The target is a DNA-binding protein from Actinomycetota, or possibly one domain of it.

Target sequence: MAFRKAVQRLTTPVDELDREDLAAFCSARGFVPIPSIEPRTRVSTGGEVRSVRIVPRAGAPALEVTFSDGNASATAVFLGRRKIAGMAAGRKLAVTGMVALDGKQLMLYNPEYTFIG

The binder is an antibody Fv with a heavy chain (HC) and a light chain (LC), each numbered sequentially rather than by an antibody scheme.

Starting design: VH: EVQLVESGGGLVQPGGSLRLSCAASGFTVSDYKIHWVRQAPGKGLEWVASINLKRGRISYADSVKGRFTISADTSKNTAYLQMNSLRAEDTAVYYCARLKFDYFDYWGQGTLVTVSS VL: DIQMTQSPSSLSASVGDRVTITCRASQSTYFEAAWYQQKPGKAPKLLIYSDTTLQSGVPSRFSGSRSGTDFTLTISSLQPEDFATYYCQQEYSRRATFGQGTKVEIK

The predicted pose of the binder on its target:
Amino acid sequence: MAFRKAVQRLTTPVDELDREDLAAFCSARGFVPIPSIEPRTRVSTGGEVRSVRIVPRAGAPALEVTFSDGNASATAVFLGRRKIAGMAAGRKLAVTGMVALDGKQLMLYNPEYTFIG
Amino acid sequence: EVQLVESGGGLVQPGGSLRLSCAASGFTVSDYKIHWVRQAPGKGLEWVASINLKRGRISYADSVKGRFTISADTSKNTAYLQMNSLRAEDTAVYYCARLKFDYFDYWGQGTLVTVSS
Amino acid sequence: DIQMTQSPSSLSASVGDRVTITCRASQSTYFEAAWYQQKPGKAPKLLIYSDTTLQSGVPSRFSGSRSGTDFTLTISSLQPEDFATYYCQQEYSRRATFGQGTKVEIK
């Protein structure tokens, strides 16, 4: 399964977690802690969305989604997308994919994702 | 549009009491963490107290524990800081600010508290 | 408790100069930093969060970076409107800690 489109919750407010609660949330779900991720490995991780940006790449849009697990941040990059319904700051998500290191930023290109909650 | 408006500052004698209000608009106070941050004249920012109403969590700086009480009233969409046993070193502009995860994205204009004989 | 030690406490620079402000956390953690600008008589304004992410509406001449416990705010080409005091901040255990501030004066 290369891709899964998440169910949209347009009218429900997202519930931001305290750092400690977010870390516990991620740990309880078995997400690989972002600080422990090795580049060039496939991981299942996740967290809470912090920002969503459209960043052009090679003349096409890419949606960059930065998320935190309460410990550190990583970025999911969805090539060829301007929008994913329900993808907004405060959203909880799981991501699975190959991790690359770009400078000091961990990046997952076109990862599988699932909204939580 | 998100706004925070502080009120209730003024001149008070040492040992006196004062209650500050932080009226929020554009968001619901129970959905976010509300903090009080103060700034003595010519000095830097000093964190004072926080409330996460949804999670039932409150924290205080050591300098104000036992003297200040943070609270919120969801029916008025307002946070409060009850300040008792005021001292000269409590003289400051008091800001309320909204915490989004681990940073303050919106601040009020501040209200001045002067503690003087 | 985490302390943020900010340096320098003040600096003078000319329009067009590159300005660098540093905060050091007292403990090695993975917690991220935010940076605020405060002009005289005004509330602080968020510039950068999560070490490096620009808040919406903040000019691109502002940037943030991190190396271990050292967090850096850079203004690549100082403008007259950048005359202000700058603060770094971290949050942990539902508490917030600010650096002492850096006053930037334009020569």

The site on the target includes an acidic stretch from Asp15 to Asp21, with Arg19 in its midst, and strands and loops bearing Arg50, Asn71 and Ser73. Binder residues are always marked HC or LC, and unmarked residues belong to the target. All structures and binding effects described here are computed, not measured. Each step mutates the baseline, meaning the best design so far.

Step 1. What do HC K54R, HC R55Y and LC T53Y do together? In CDR-H2, HC Lys54 forms a salt bridge with Asp15, and HC Arg55 with Asp15 and Asp21. LC Thr53, in CDR-L2, grazes Ser51.

Result: The modelled interaction gets weaker, and the baseline stays. HC Arg54 keeps its bridge, HC Tyr55 hydrogen-bonds to Asp15 and leans on Leu17, and LC Tyr53 hydrogen-bonds to Thr66. Giving up a positive charge beside the acidic stretch may outweigh these additions.

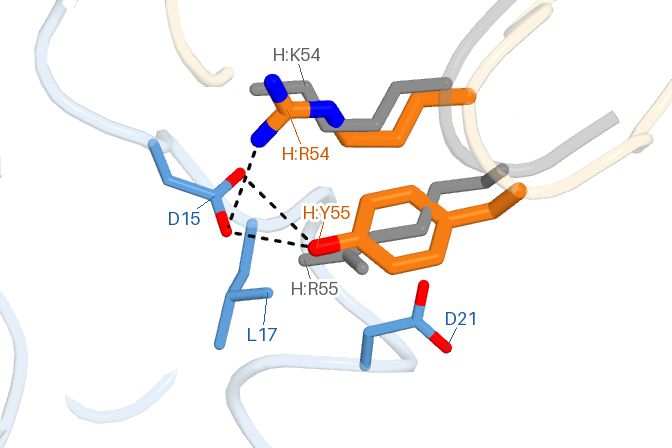
HC R55Y and HC K54R near Asp15, Leu17 and Asp21, with old side chains gray, new ones orange and target residues blue. Dashes in these pictures mark polar contacts in a single prediction; the discussion ignores those that don't recur across predictions.

Step 2. How does the design respond to HC K33E, LC T53S and LC R94Q? HC Lys33 (CDR-H1) and LC Arg94 (CDR-L3) both pair with Asp18, while LC Thr53 just reaches Ser51.

Result: The predicted effect is strongly negative, and the variant is dropped. It has no reliable placement on the target. Asp18 loses both of these positive partners and is offered a like charge, a plausible cause, though the mutations are not separated.

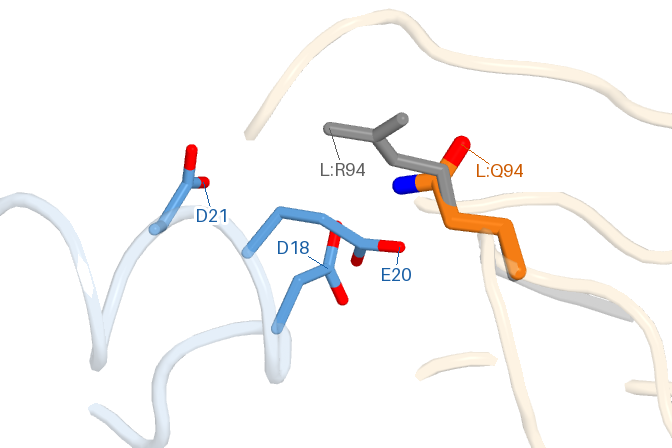
LC R94Q with Asp18, Glu20 and Asp21, the variant laid onto the earlier design's pose.

Step 3. What follows from HC L99D, LC Y30K and LC S93R? HC Leu99 (CDR-H3) brushes Glu16, LC Tyr30 (CDR-L1) rests against Asn71, and LC Ser93 (CDR-L3) hydrogen-bonds to Glu20.

Result: This is a much poorer predicted binder, so nothing is kept. The model cannot settle on a complex. Any of the new charges could be responsible, since each replaces a neutral side chain.

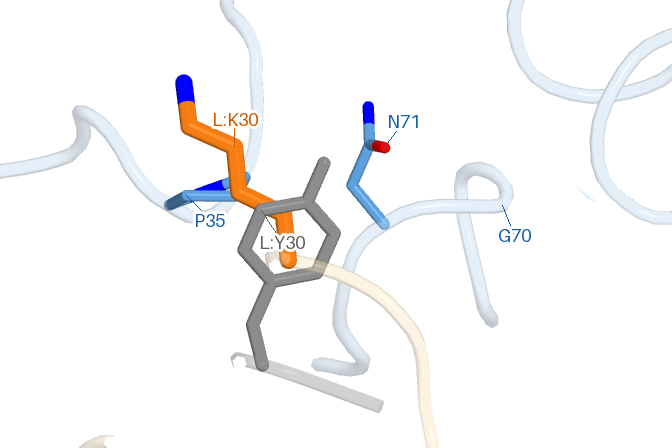
LC Y30K with Pro35, Gly70 and Asn71.

Step 4. What is the effect of HC K100R? HC Lys100, in CDR-H3, lies against Glu16 without forming a salt bridge.

Result: The modelled interface improves, and this design becomes the baseline. HC Arg100 keeps the packing and adds a salt bridge to Glu16, probably because its longer, broader guanidinium reaches the carboxylate more easily. The gain comes even though HC Asp102 and LC Glu32 lose their bridges to Arg50.

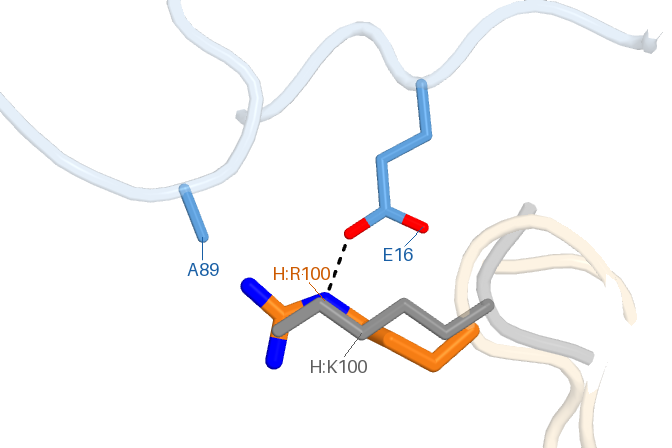
HC K100R with Glu16 and Ala89.

Step 5. How does HC F101L fare? HC Phe101, in CDR-H3, makes a backbone hydrogen bond to Glu16 and nestles among Glu16, Glu48, Arg50, Ala89 and Gly90.

Result: The mutation is predicted to be damaging and is set aside. HC Leu101 keeps the backbone bond but no longer reaches Ala89 or Gly90. The bridge from HC Lys33 to Asp18 and the hydrogen bond from LC Glu32 to Ser73 also go. Leucine seems to fill this pocket less well than a flat ring.

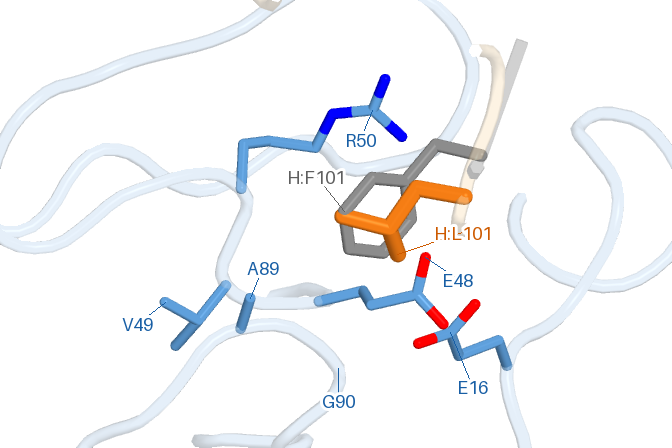
HC F101L with Glu16, Glu48, Val49, Arg50, Ala89 and Gly90.

Step 6. What about HC F101E? The ring being replaced touches both acidic Glu16 and Glu48 and basic Arg50.

Result: The modelled interaction gets far weaker, leaving the baseline unchanged. No dependable binding arrangement emerges. Glutamate could in principle pair with Arg50, but it probably suffers from lost packing and the neighbouring acids.

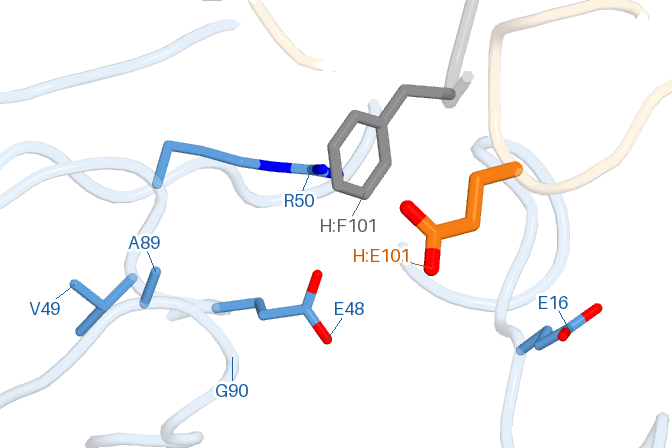
HC F101E with Glu16, Glu48, Val49, Arg50, Ala89 and Gly90.

Step 7. And HC F101M? Here a flexible, nonpolar chain replaces the ring that spans from Glu16 to Gly90.

Result: The interface deteriorates sharply in the model, and HC Phe101 stays. HC Met101 retains the backbone bond and most neighbours, losing Gly90, while HC Lys33 again parts from Asp18. These differences hardly explain so large a drop, but the ring's rigid shape may matter.

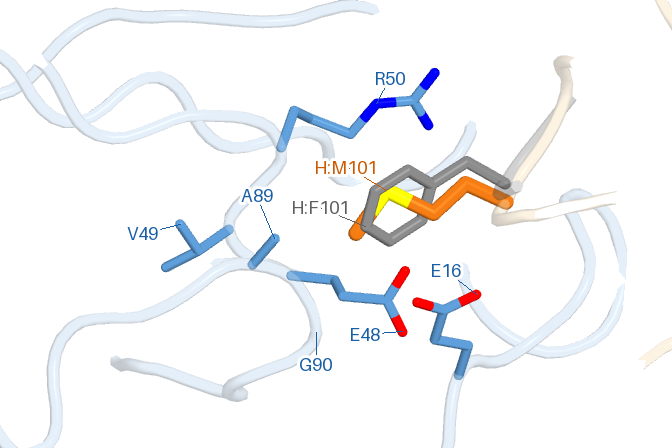
HC F101M with Glu16, Glu48, Val49, Arg50, Ala89 and Gly90.

Step 8. What happens with HC F101Y, LC F31Y and LC R94M? HC Phe101 occupies its pocket, LC Phe31 (CDR-L1) lies against Arg19, and LC Arg94 both touches and pairs with Asp18.

Result: The combination is predicted to be severely damaging and is discarded. The antibody sits differently: HC Tyr101 now contacts Asp18, Arg19, Leu22 and Arg50 and hydrogen-bonds to Ser68, while LC Tyr31 only skims Arg19 and LC Met94 only skims Glu20. HC Lys33 trades Asp18 for Glu20, and HC Arg57 also leaves Asp18. The added hydroxyls or the missing charge could each drive this rearrangement.

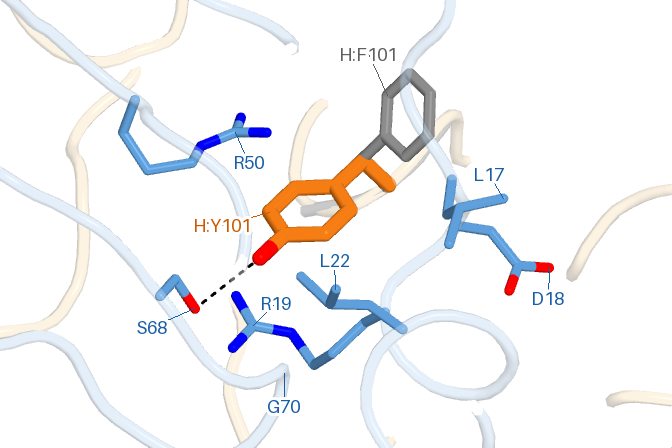
HC F101Y with Asp18, Arg19, Leu22, Arg50 and Ser68, the old binder laid onto the new pose.

Step 9. Where do HC R55P, LC Y30A and LC E32Y lead? HC Arg55 pairs with Asp15 and Asp21. In CDR-L1, LC Tyr30 covers Pro35 and Asn71, and LC Glu32 hydrogen-bonds to Ser73.

Result: The variant is a poorer predicted binder and is not retained. LC Tyr32 bonds to both the side chain and backbone of Ser73, but LC Ala30 loses Pro35 and HC Pro55 scarcely meets Asp21. HC Arg57 also loses its bridge to Asp18. The lost charge pairs and packing likely outweigh the added hydrogen bonding.

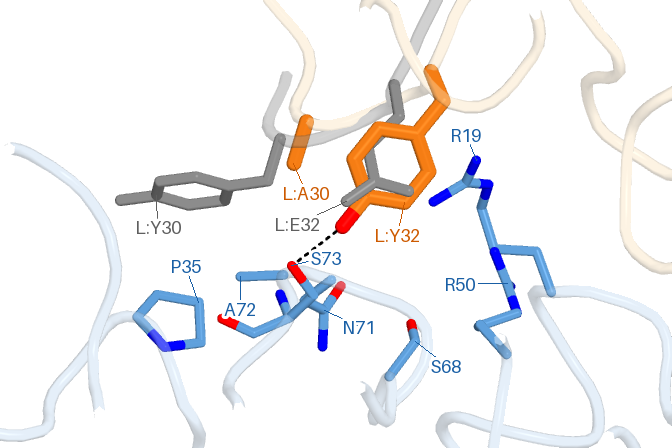
LC E32Y and LC Y30A with Arg19, Pro35, Arg50, Asn71 and Ser73.

Step 10. What comes of HC L99I, LC D51A and LC T53I? HC Leu99 brushes Glu16, and neither CDR-L2 residue, LC Asp51 or LC Thr53, has a steady target contact in this baseline.

Result: The modelled interaction gets much stronger, and all three mutations enter the baseline. LC Ile53 settles against Ser51 and Thr66, whereas HC Ile99 still only brushes Glu16 and LC Ala51 makes no lasting contact. As the antibody repositions, HC Asp102 switches from Arg19 to Arg50, HC Lys54 takes over Asp15 from HC Arg55, and LC Tyr30 moves from Pro35 to Arg19. Nonpolar packing on the target's strands may help, as may shedding an unused charge, but no single mutation can be credited.

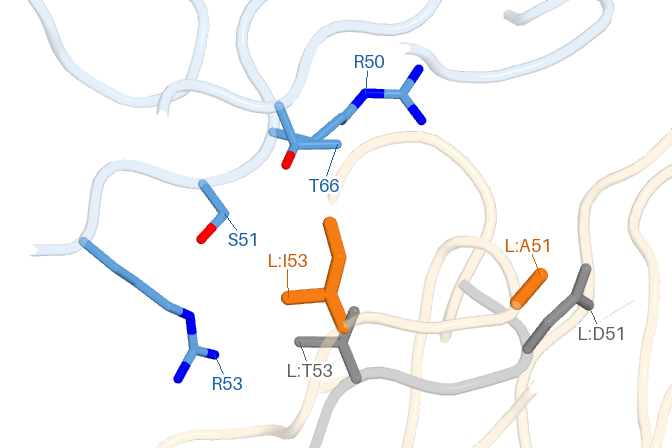
LC T53I and LC D51A with Arg50, Ser51, Arg53 and Thr66.

Step 11. How do HC R57F, HC F101D and HC D102T affect the complex? HC Arg57 (CDR-H2) pairs with Asp18 and Asp21, HC Phe101 fills its pocket, and HC Asp102 (CDR-H3) pairs with Arg50.

Result: The predicted effect is heavily negative, so the baseline holds. The position of the antibody becomes uncertain. Removing charge pairs while putting an acid in the ring's pocket probably strips away too much, in line with step 6.

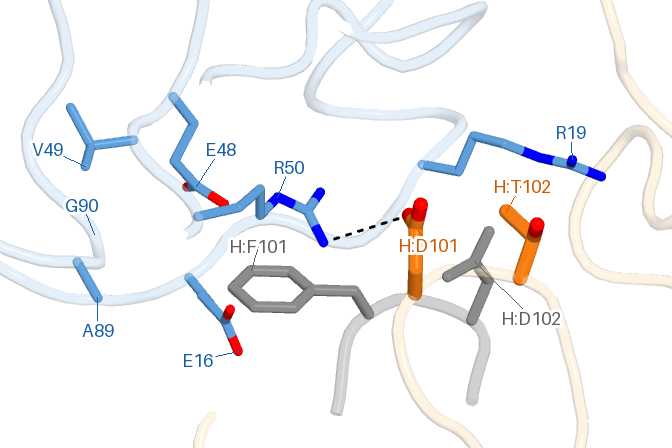
HC F101D and HC D102T with Glu16, Arg19, Glu48, Arg50, Ala89 and Gly90.

Step 12. What does HC K33Y do alone? HC Lys33 forms a salt bridge with Asp18.

Result: The design becomes a far poorer predicted binder, and the lysine stays. The model finds no convincing complex. This single mutation suggests that Asp18 needs a positive partner here, although tyrosine's bulk may also interfere.

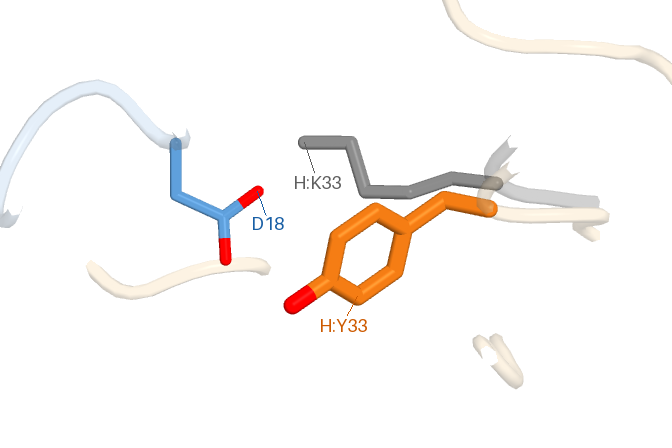
HC K33Y with Asp18, the variant laid onto the earlier design's pose.

Step 13. What about HC Y32A, HC K33S and HC F101R together? HC Tyr32 (CDR-H1) lightly touches Glu16, HC Lys33 pairs with Asp18, and HC Phe101 lies between Glu16, Glu48 and Arg50.

Result: The modelled interface deteriorates greatly, and the set is rejected. No trustworthy pose is found. Two positions that were sensitive on their own change at once, so either could account for it.

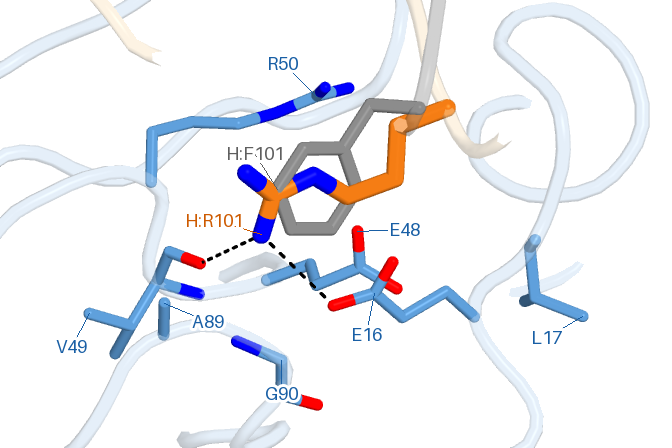
HC F101R with Glu16, Leu17, Glu48, Arg50, Ala89 and Gly90.

Step 14. How does LC Y30L play out? LC Tyr30 now lies across Arg19, Gly70 and Asn71.

Result: The modelled interaction weakens, and the tyrosine remains. LC Leu30 touches Pro35 instead. Neighbouring LC Phe31 gains Arg19 but loses Pro35 and its backbone hydrogen bond to Asn71, and HC Lys33 loses Asp18. The broad ring probably helps seat CDR-L1.

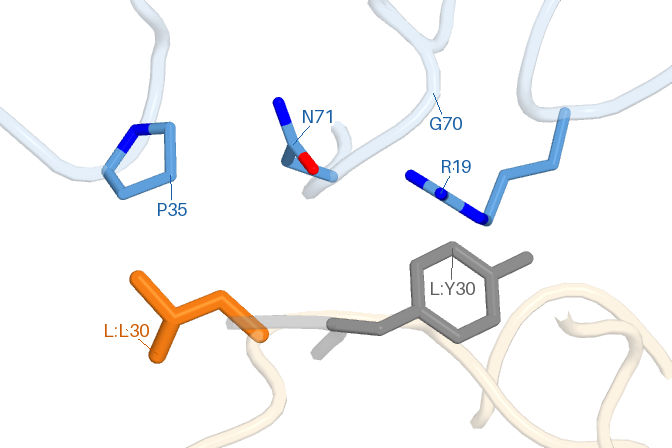
LC Y30L with Arg19, Pro35, Gly70 and Asn71.

Step 15. What is the effect of LC S50E? LC Ser50, in CDR-L2, makes only glancing contact with Arg50 and Ser73.

Result: The mutation is predicted to be very damaging and is not kept. LC Glu50 does form salt bridges with Arg19 and Arg50, but HC Asp102 loses Arg50, and LC Tyr30 leaves Arg19 and Gly70. The new acid appears to compete for arginines that already have partners.

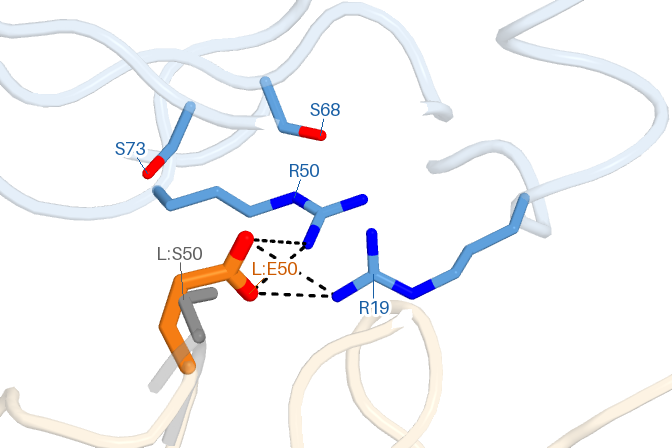
LC S50E with Arg19, Arg50, Ser68 and Ser73.

Step 16. What does HC I99D do? HC Ile99 has only a marginal contact with Glu16.

Result: The predicted effect is strongly negative, and the baseline stands. The complex is no longer modelled with confidence, as in step 3, which also placed aspartate here. The lost contact is too small to explain this. The charge may disturb CDR-H3 or be repelled by the acidic stretch.

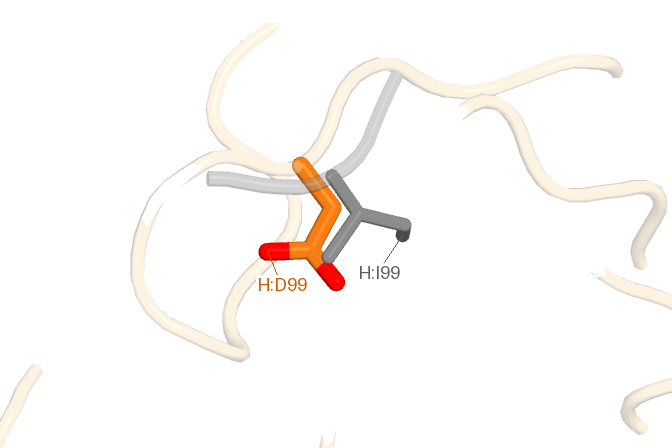
HC I99D, with no target residue close enough to be drawn.

The best design is the one from step 10, carrying HC L99I, HC K100R, LC D51A and LC T53I. It is a far better predicted binder than the start, with a confidently modelled interface.

Final design: VH: EVQLVESGGGLVQPGGSLRLSCAASGFTVSDYKIHWVRQAPGKGLEWVASINLKRGRISYADSVKGRFTISADTSKNTAYLQMNSLRAEDTAVYYCARIRFDYFDYWGQGTLVTVSS VL: DIQMTQSPSSLSASVGDRVTITCRASQSTYFEAAWYQQKPGKAPKLLIYSATILQSGVPSRFSGSRSGTDFTLTISSLQPEDFATYYCQQEYSRRATFGQGTKVEIK

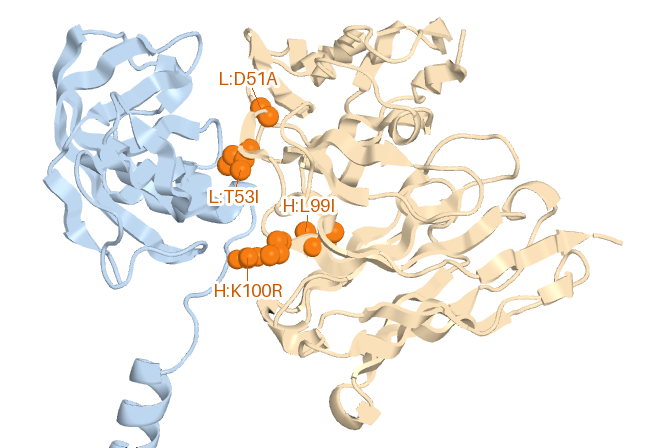
The whole final complex, with the target pale blue, the binder pale orange and side chains that differ from the start as orange spheres.

Against this target, the predictions favor positive side chains along the acidic stretch: HC Lys54 at Asp15, HC Arg100 at Glu16, HC Lys33 at Asp18, and HC Arg57 and LC Arg94 at Asp18 and Asp21. Single mutations support HC Lys33 and HC Arg100 most directly.

They also favor aromatic rings at HC Phe101, in the pocket bordered by Glu48, Arg50, Ala89 and Gly90, and at LC Tyr30, across Arg19 and Asn71. Leucine matches neither. HC Ile99, LC Ala51 and LC Ile53 are favored as a nonpolar set, with only LC Ile53 packing appreciably against the target.

The predictions argue against removing the positive partners of Asp18 and against placing an acid at HC 99 or HC 101. They also disfavor another acid at LC 50, where HC Asp102 and LC Glu32 already serve Arg50: a new salt bridge can cost more than it adds when it displaces existing contacts.